Designing a minibinder for a DJ-1/PfpI domain-containing protein

The target is a DJ-1/PfpI domain-containing protein from Desulfobacterales: MTINTGIFIYNEVEVLDFAGPFEVFTTASRVKSRQTKNTQPFFNVFTIGEKKEVIRARGGLSIIPEYGVNGHPAIDLLIIPGGVVTAAGISAGIDMSLYLVSRLADSKLALDTARQMEYNWKQNP
The binder is a 69-residue minibinder, and its starting sequence is: MKKRYLFLTADNVKNPDKGFVVEATLEEAIKLALKSGAIVALVIDDKKFEVESVEEVDGIKVYKVKEVK

Predicted starting complex, target first:
């Protein structure tokens, strides 16, 4: 089973708001593949922009989305960074992504992913 | 082209009963998520939910749901 995971990126998106989830889901897939000896990634992760054109993340980082809204693979999970200027802070994207790993796979994979990332996961944010 | 997305914010990602379902194209789902502050949209076409209420926002159906255990 593969979960197609689209991460929407746009001009002035915070770098860690999209890169955090990207790292979590790609790391979880690598850890899962190693544990199950299954070469099919559990999370198939890709970036989506309004168009397949370069965007400038906050701070000036240039990123080319892999797809536009009209040419992407099927999506099972969509991440929309940038709604998080709240008390949860910018690391909430990583914590939230690890929670989603636990929900969509299992808690052990989420913990192993956090360990692989050397990330102190706040399971009760 | 339209799918059912369960929208969650950072505040309710652990409480899917506080989320809402949007039946939309991808482009519509993105626009509505940005307006509502949702940061996650799960496609749930094959999952069971009880519909508690339905409303329409900008021509898009929005369902308040409860996950069936």
């Amino acid at each position: 089973m593969t979960i197609n995971t689209g991460i929407f990126i746009y001009n002035e998106v915070e770098v860690l708001d999209f890169a955090g989830p990207f790292e979590v889901f790609t790391t979880a897939s690598r850890v899962k593949s190693r544990q199950t000896k299954n070469t099919q990634p559990f999370f198939n992760v890709f970036t989506i922009g309004e168009k397949k054109e370069v965007i400038r993340a906050r701070g000036g980082l240039s990123i080319i989305p892999e797809y536009g809204v009209n040419g992407h693979p099927a999506i099972d999970l969509l991440i929309i960074p940038g709604g998080v200027v709240t008390a949860a802070g910018i690391s909430a994207g990583i914590d939230m992504s690890l929670y989603l790993v636990s929900r969509l796979a299992d808690s052990k994979l989420a913990l192993d992913t956090a360990r692989q990332m050397e990330y102190n996961w706040k399971q009760n944010p | 082209m339209k799918k059912r997305y369960l929208f969650l914010t950072a505040d309710n990602v652990k409480n899917p009963d506080k989320g809402f379902v949007v039946e939309a194209t991808l482009e519509e789902a993105i626009k509505l998520a940005l307006k509502s502050g949702a940061i996650v949209a799960l496609v749930i076409d094959d999952k069971k939910f009880e519909v508690e209420s339905v409303e329409e926002v900008d021509g898009i159906k929005v369902y308040k749901v409860k996950e069936v255990k």
The structures and binding outcomes described here are all computed by models, and none has been measured in an experiment.

1. What happens if the leucine at position 26 of the binder becomes a serine, L26S? L26 sits on the binder's first helix, where its side chain rests against H72, I75 and L78 of the target. The swap is predicted to weaken binding by a large margin, so the starting sequence remains the working design. The model no longer finds a placement it trusts, which leaves no new contacts to describe. A likely reason is that serine is smaller and polar, and so a poor replacement for leucine beside I75 and L78.

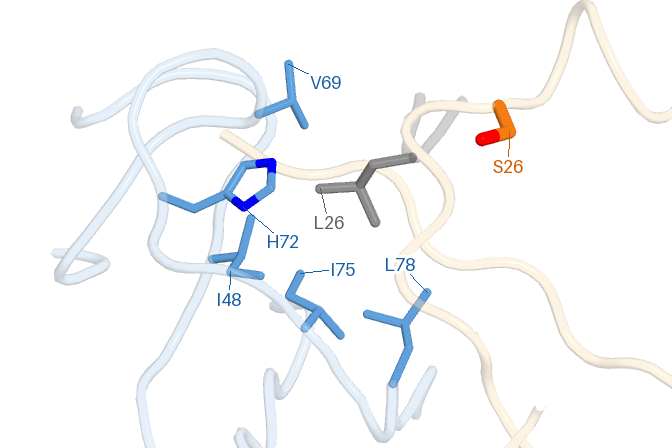
Close-up of L26S, laid onto the earlier design's pose, with the old side chain in gray, the new one in orange and target residues I48, V69, H72, I75 and L78 in blue. Only one of the repeated predictions is pictured each time, with dashes for its possible hydrogen bonds; the text goes by what most predictions agree on, which may be fewer bonds.

2. Is there room for a much larger side chain further along the same helix, with A33W? The small A33 lies against I80 of the target. With tryptophan there, the modelled interface deteriorates, and the working design stays as it was. The binder's position becomes uncertain, so nothing reliable can be said about what W33 touches. Tryptophan is far bulkier than alanine, and the space beside I80 may simply be too tight for it.

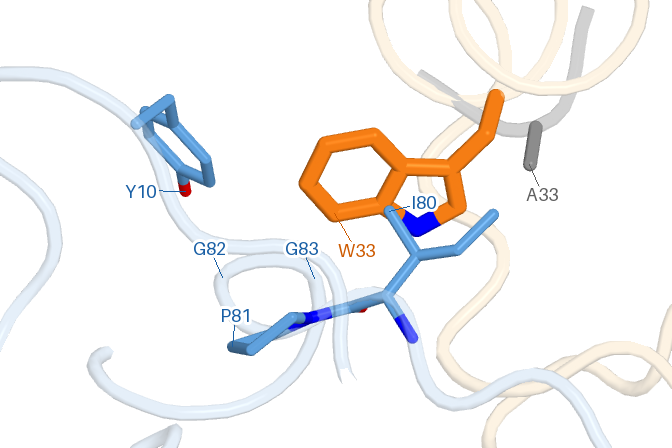
Close-up of A33W, with target residues Y10, I80, P81, G82 and G83.

3. How does the interface respond to three swaps at once, L26A, A41R and V43G? L26 holds its place against H72, I75 and L78. A41 and V43 are on the binder's third strand, where their backbones hydrogen-bond with those of the target's L78 and D76, and each also touches its partner residue. The combination is expected to hurt badly, and it is not carried forward. No dependable pose comes out of the model. Alanine offers less nonpolar surface than leucine at position 26, which may contribute, but the three effects cannot be separated.

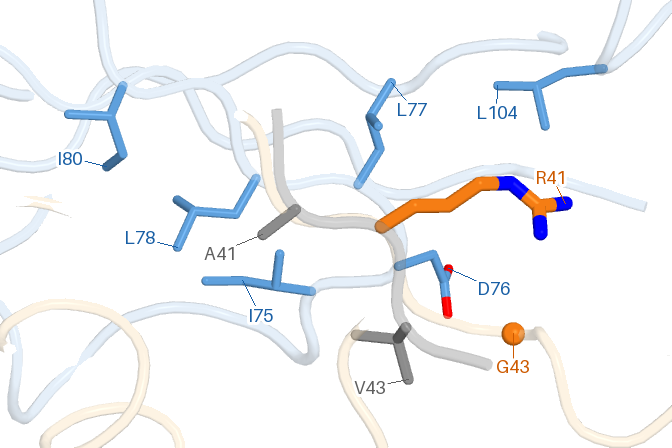
Close-up of A41R and V43G, with target residues I75, D76, L77, L78, I80 and L104.

4. Does the charge at position 14 matter, if K14E is made together with E52A? K14, in a loop, lies against Y99 of the target, and its side chain hydrogen-bonds to the backbone of Q123. E52, on the fourth strand, has no steady contact with the target. The predicted binding is essentially unchanged, and the working design is kept. E14 still rests on Y99 and now hydrogen-bonds to it, while the bond to Q123 is gone; A52 touches nothing steadily. One contact may roughly make up for the other.

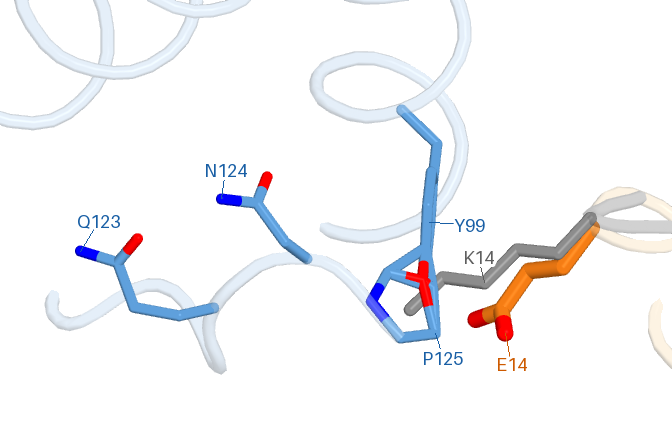
Close-up of K14E, with target residues Y99, Q123, N124 and P125.

5. What if A33 takes a polar side chain of moderate size instead, A33N? In the working design this position is still the small alanine against the target's I80. The swap is predicted to weaken binding, and alanine stays. Again the model cannot place the binder with confidence, so N33 has no contacts worth reading. Asparagine is both larger and more polar than alanine, and either property could count against it next to a nonpolar isoleucine.

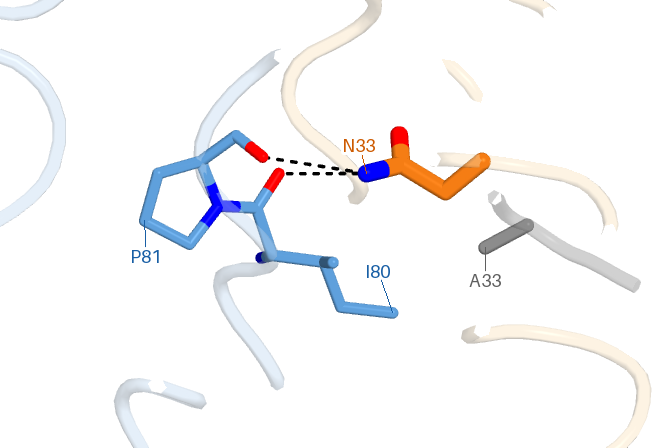
Close-up of A33N, with target residues I80 and P81.

6. Can the interface take more polarity in three places, with L26N, G37T and A41S? L26 covers H72, I75 and L78; G37, in a loop, makes only slight contact with G83 of the target; A41 pairs backbone to backbone with L78 and lies against it. Together the swaps are expected to hurt, and the working design does not change. The binder has no settled position in the model. Asparagine is a polar stand-in for leucine at position 26, a plausible part of the problem, though the other two swaps may share in it.

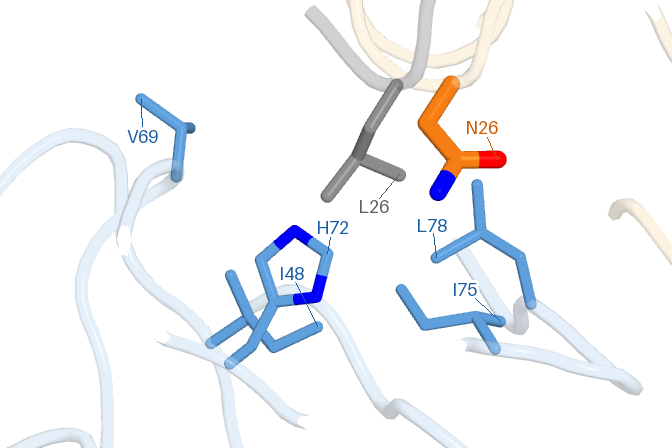
Close-up of L26N, with target residues I48, V69, H72, I75 and L78.

7. What do A10G, L26N and I39M do in combination? A10 is a loop residue with no steady target contact. L26 has its usual neighbors, H72, I75 and L78. I39, on the third strand, pairs through its backbone with I80, while its side chain meets G83, V84 and M96. The modelled interface deteriorates, so all three swaps are dropped. Their contacts cannot be read, because the pose is not reliable. Losing leucine's nonpolar side chain at position 26 may again play a part, but this trio does not show how much methionine or glycine adds.

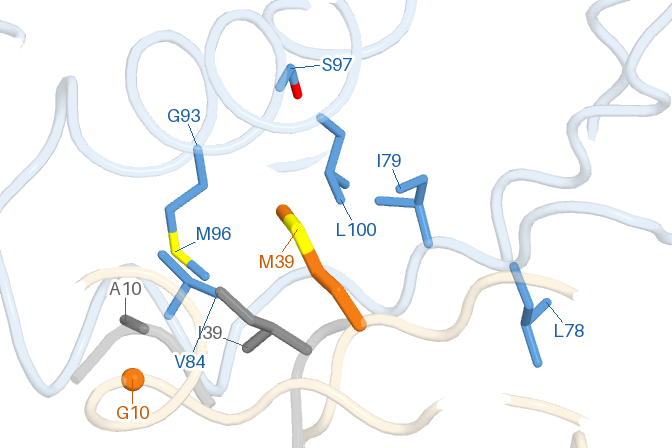
Close-up of I39M and A10G, with target residues L78, I79, V84, G93, M96, S97 and L100.

8. Would acidic side chains suit the third strand, with A41E and V43D? Both residues pair with the target through their backbones, A41 with L78 and V43 with D76, and both side chains touch those same residues. This step is predicted to weaken binding, and the working design stands. The model offers no trustworthy arrangement of the new side chains. D43 would bring a negative charge close to the target's own negative D76, which is a likely source of trouble, although the pair was not tested one swap at a time.

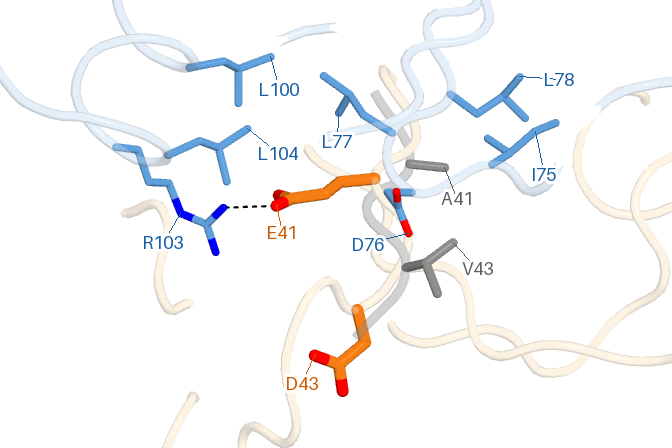
Close-up of A41E and V43D, with target residues I75, D76, L77, L78, L100, R103 and L104.

9. Could a long, positively charged side chain work at position 26, in L26R with G37A? L26 is in contact with H72, I75 and L78, while G37 only grazes G83. The pair is expected to hurt, and neither swap is kept. Where R26 and A37 would end up is unclear, since the predicted pose is not a confident one. Arginine's charge is poorly matched to nonpolar neighbors such as I75 and L78, which may explain much of the loss.

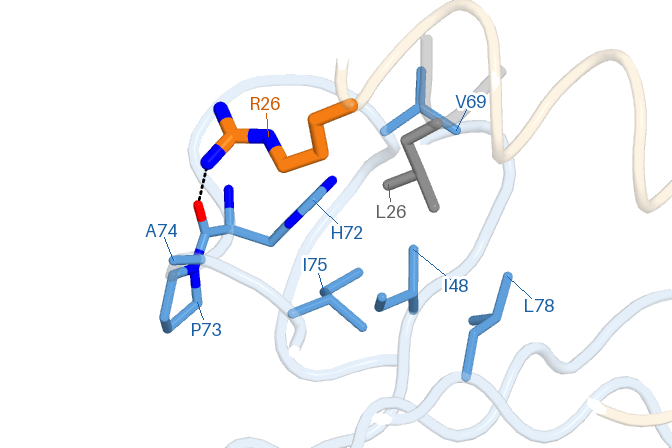
Close-up of L26R, with target residues I48, V69, H72, P73, A74, I75 and L78.

10. What follows from reversing a charge at the edge of the interface, K3D? K3, on the first strand, has only a slight contact with I75 of the target. The outcome is a near tie, and the working design is left alone. D3 has no steady contact, while V43 now touches I75 as well. Position 3 had little to lose, which fits the flat result.

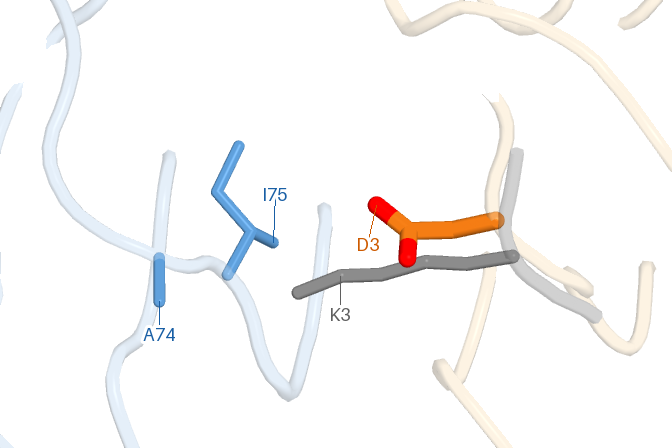
Close-up of K3D, with target residues A74 and I75.

11. What do A10V and K14R bring when made together? A10 has no steady contact with the target; K14 lies on Y99 and hydrogen-bonds through its side chain to the backbone of Q123. The modelled interface improves, and the design with both swaps becomes the working design. V10 now touches V84. R14 keeps the contact with Y99 and the bond to Q123, and adds P125. Valine's extra nonpolar surface beside V84 is a reasonable explanation, but the gain belongs to the pair.

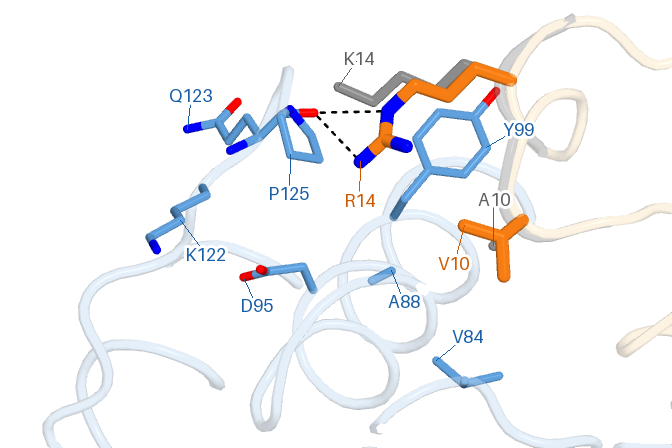
Close-up of K14R and A10V, with target residues V84, A88, D95, Y99, K122, Q123 and P125.

12. Does it matter which nonpolar side chain sits at position 39, as in I39L? I39 pairs through its backbone with I80 and touches V84 and M96. This modest-looking swap is predicted to weaken binding by a large margin, and isoleucine stays. Yet L39 keeps every one of those contacts. Elsewhere, Y5 gains L78, V40 gains I79, and E27 no longer sits close to the like-charged E50 of the target. Nothing in these contacts accounts for the loss.

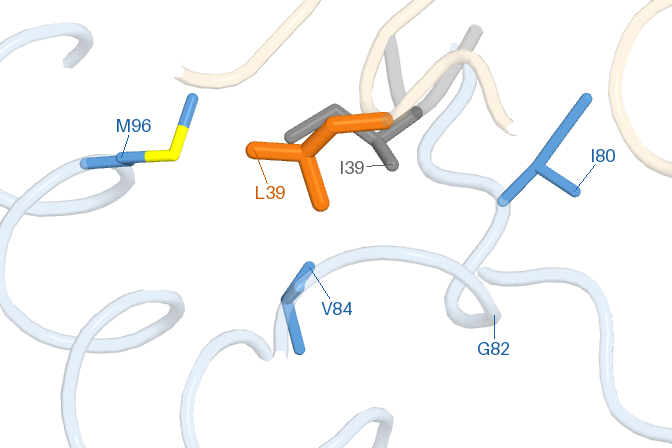
Close-up of I39L, with target residues I80, G82, V84 and M96.

13. And if position 39 turns polar, with I39N? The isoleucine being replaced has its backbone pairing with I80 and its side chain against V84 and M96. Here the swap is expected to help, and N39 enters the working design. The backbone pairing and the contact with M96 remain, while V84 is given up. The new side chain hydrogen-bonds to the backbones of I80 and G82, and E67 of the binder forms a salt bridge with R103. Asparagine can make side-chain hydrogen bonds that isoleucine cannot, which probably underlies the gain.

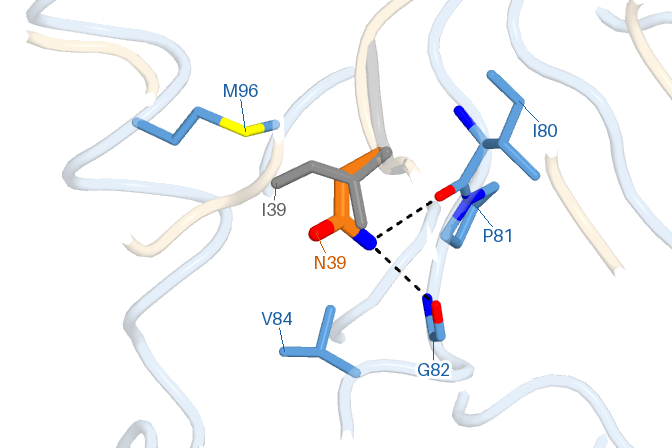
Close-up of I39N, with target residues I80, P81, G82, V84 and M96.

14. What does a histidine do at position 42, L42H? L42, on the third strand, lies against L77 of the target. The modelled interface deteriorates, and leucine is kept. H42 still touches L77, so the listed contacts are the same before and after, and they do not reveal the cause.

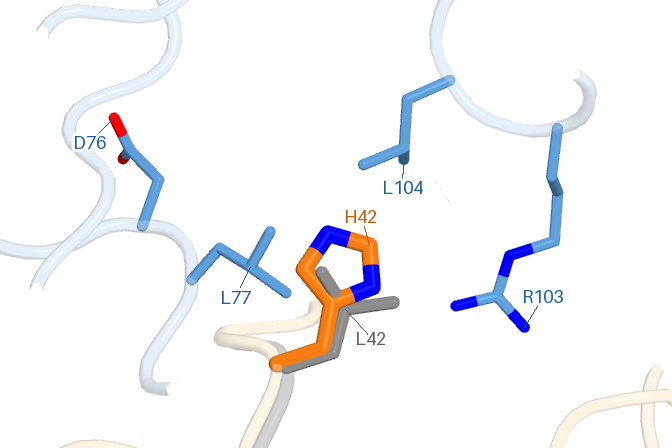
Close-up of L42H, with target residues D76, L77, R103 and L104.

15. Can position 10 carry a charge, in V10K with A38S? V10 now touches V84, A92 and M96, and A38, a loop residue, just reaches I80. The two swaps are predicted to weaken binding, and both are left out. K10 has only faint contact with A88 and M96; S38 comes near I80, P81 and G82 without firm contact; I30 gains L78. A charged lysine is a poor match for the nonpolar group that valine touched, though A38S may also contribute.

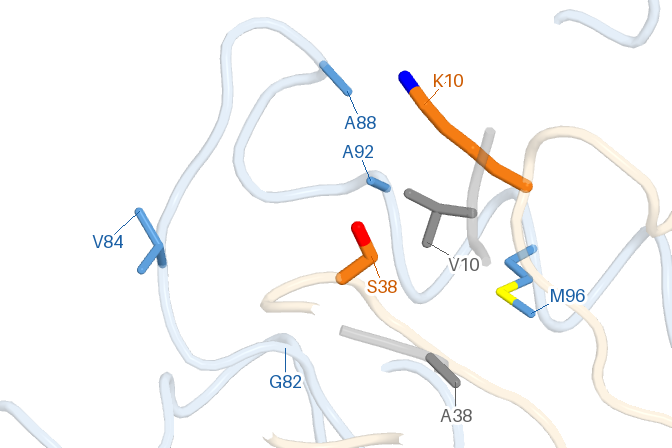
Close-up of V10K and A38S, with target residues G82, V84, A88, A92 and M96.

16. What is the effect of R14K, E27F and L42E together? R14 touches Y99 and P125 and hydrogen-bonds to the backbone of Q123; E27, on the first helix, rests on V69; L42 lies on L77. The trio is predicted to strengthen binding, and all three swaps join the working design. K14 keeps only Y99. F27 touches both E50 and V69. E42 stays on L77 and forms a salt bridge with R103, while E67 loses its own. P16 also touches R103, and I30 touches L78. The opposite charges of E42 and R103 offer a likely reason, but no single swap can be given the credit.

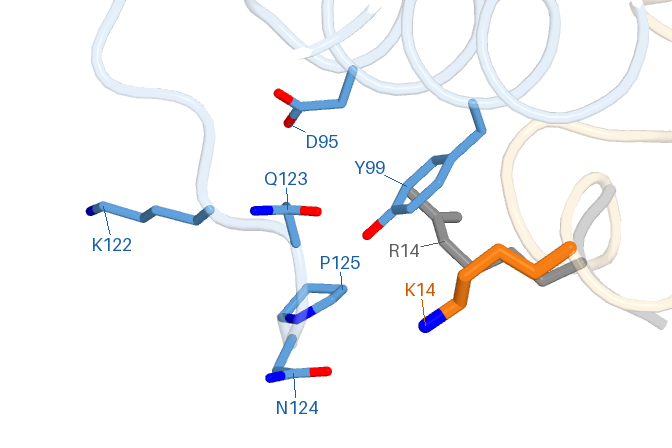
Close-up of R14K, with target residues D95, Y99, K122, Q123, N124 and P125.

This last working design is the best of all, with a large predicted improvement over the start. It differs from the starting sequence by A10V, E27F, I39N and L42E: MKKRYLFLTVDNVKNPDKGFVVEATLFEAIKLALKSGANVAEVIDDKKFEVESVEEVDGIKVYKVKEVK

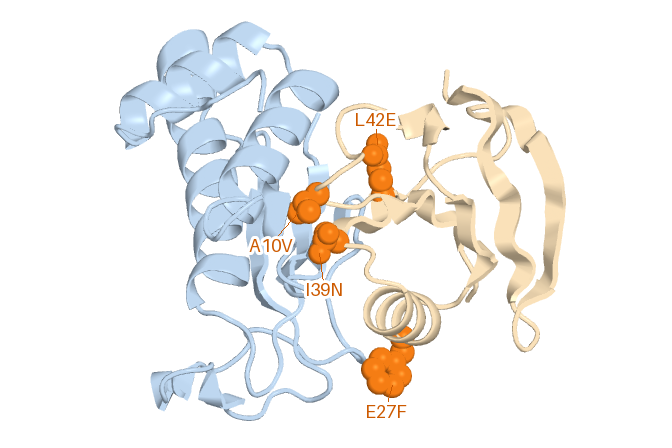
The whole final complex, with the target in pale blue, the binder in pale orange and the side chains that differ from the start as orange spheres.

What, then, does this target want from a binder? On the first helix, the predictions favor leucine at position 26, against H72, I75 and L78: serine alone does badly, and alanine, asparagine and arginine all fail in combinations. They favor a small, nonpolar residue at 33, beside I80, where both tryptophan and asparagine lose. Phenylalanine at 27 belongs to a successful trio, so its own value is unproven.

On the third strand, the backbone pairing with D76, L78 and I80 runs through the final design. Asparagine is favored at 39, where its side chain adds hydrogen bonds; leucine there is best avoided, for reasons the contacts do not show. A41 and V43 are best left alone, since every combination that changed them lost, though neither was tested singly. At 42, glutamate can pair with R103, while histidine is disfavored.

In the loops, valine at 10 suits the nonpolar surface around A92 and M96, and lysine looks unpromising, with both judged only in pairs. Position 14 is more forgiving: lysine, arginine and glutamate all keep contact with Y99. V13, P16 and V40 also touch the target in the final design, but they were never varied, so keeping them is the cautious choice.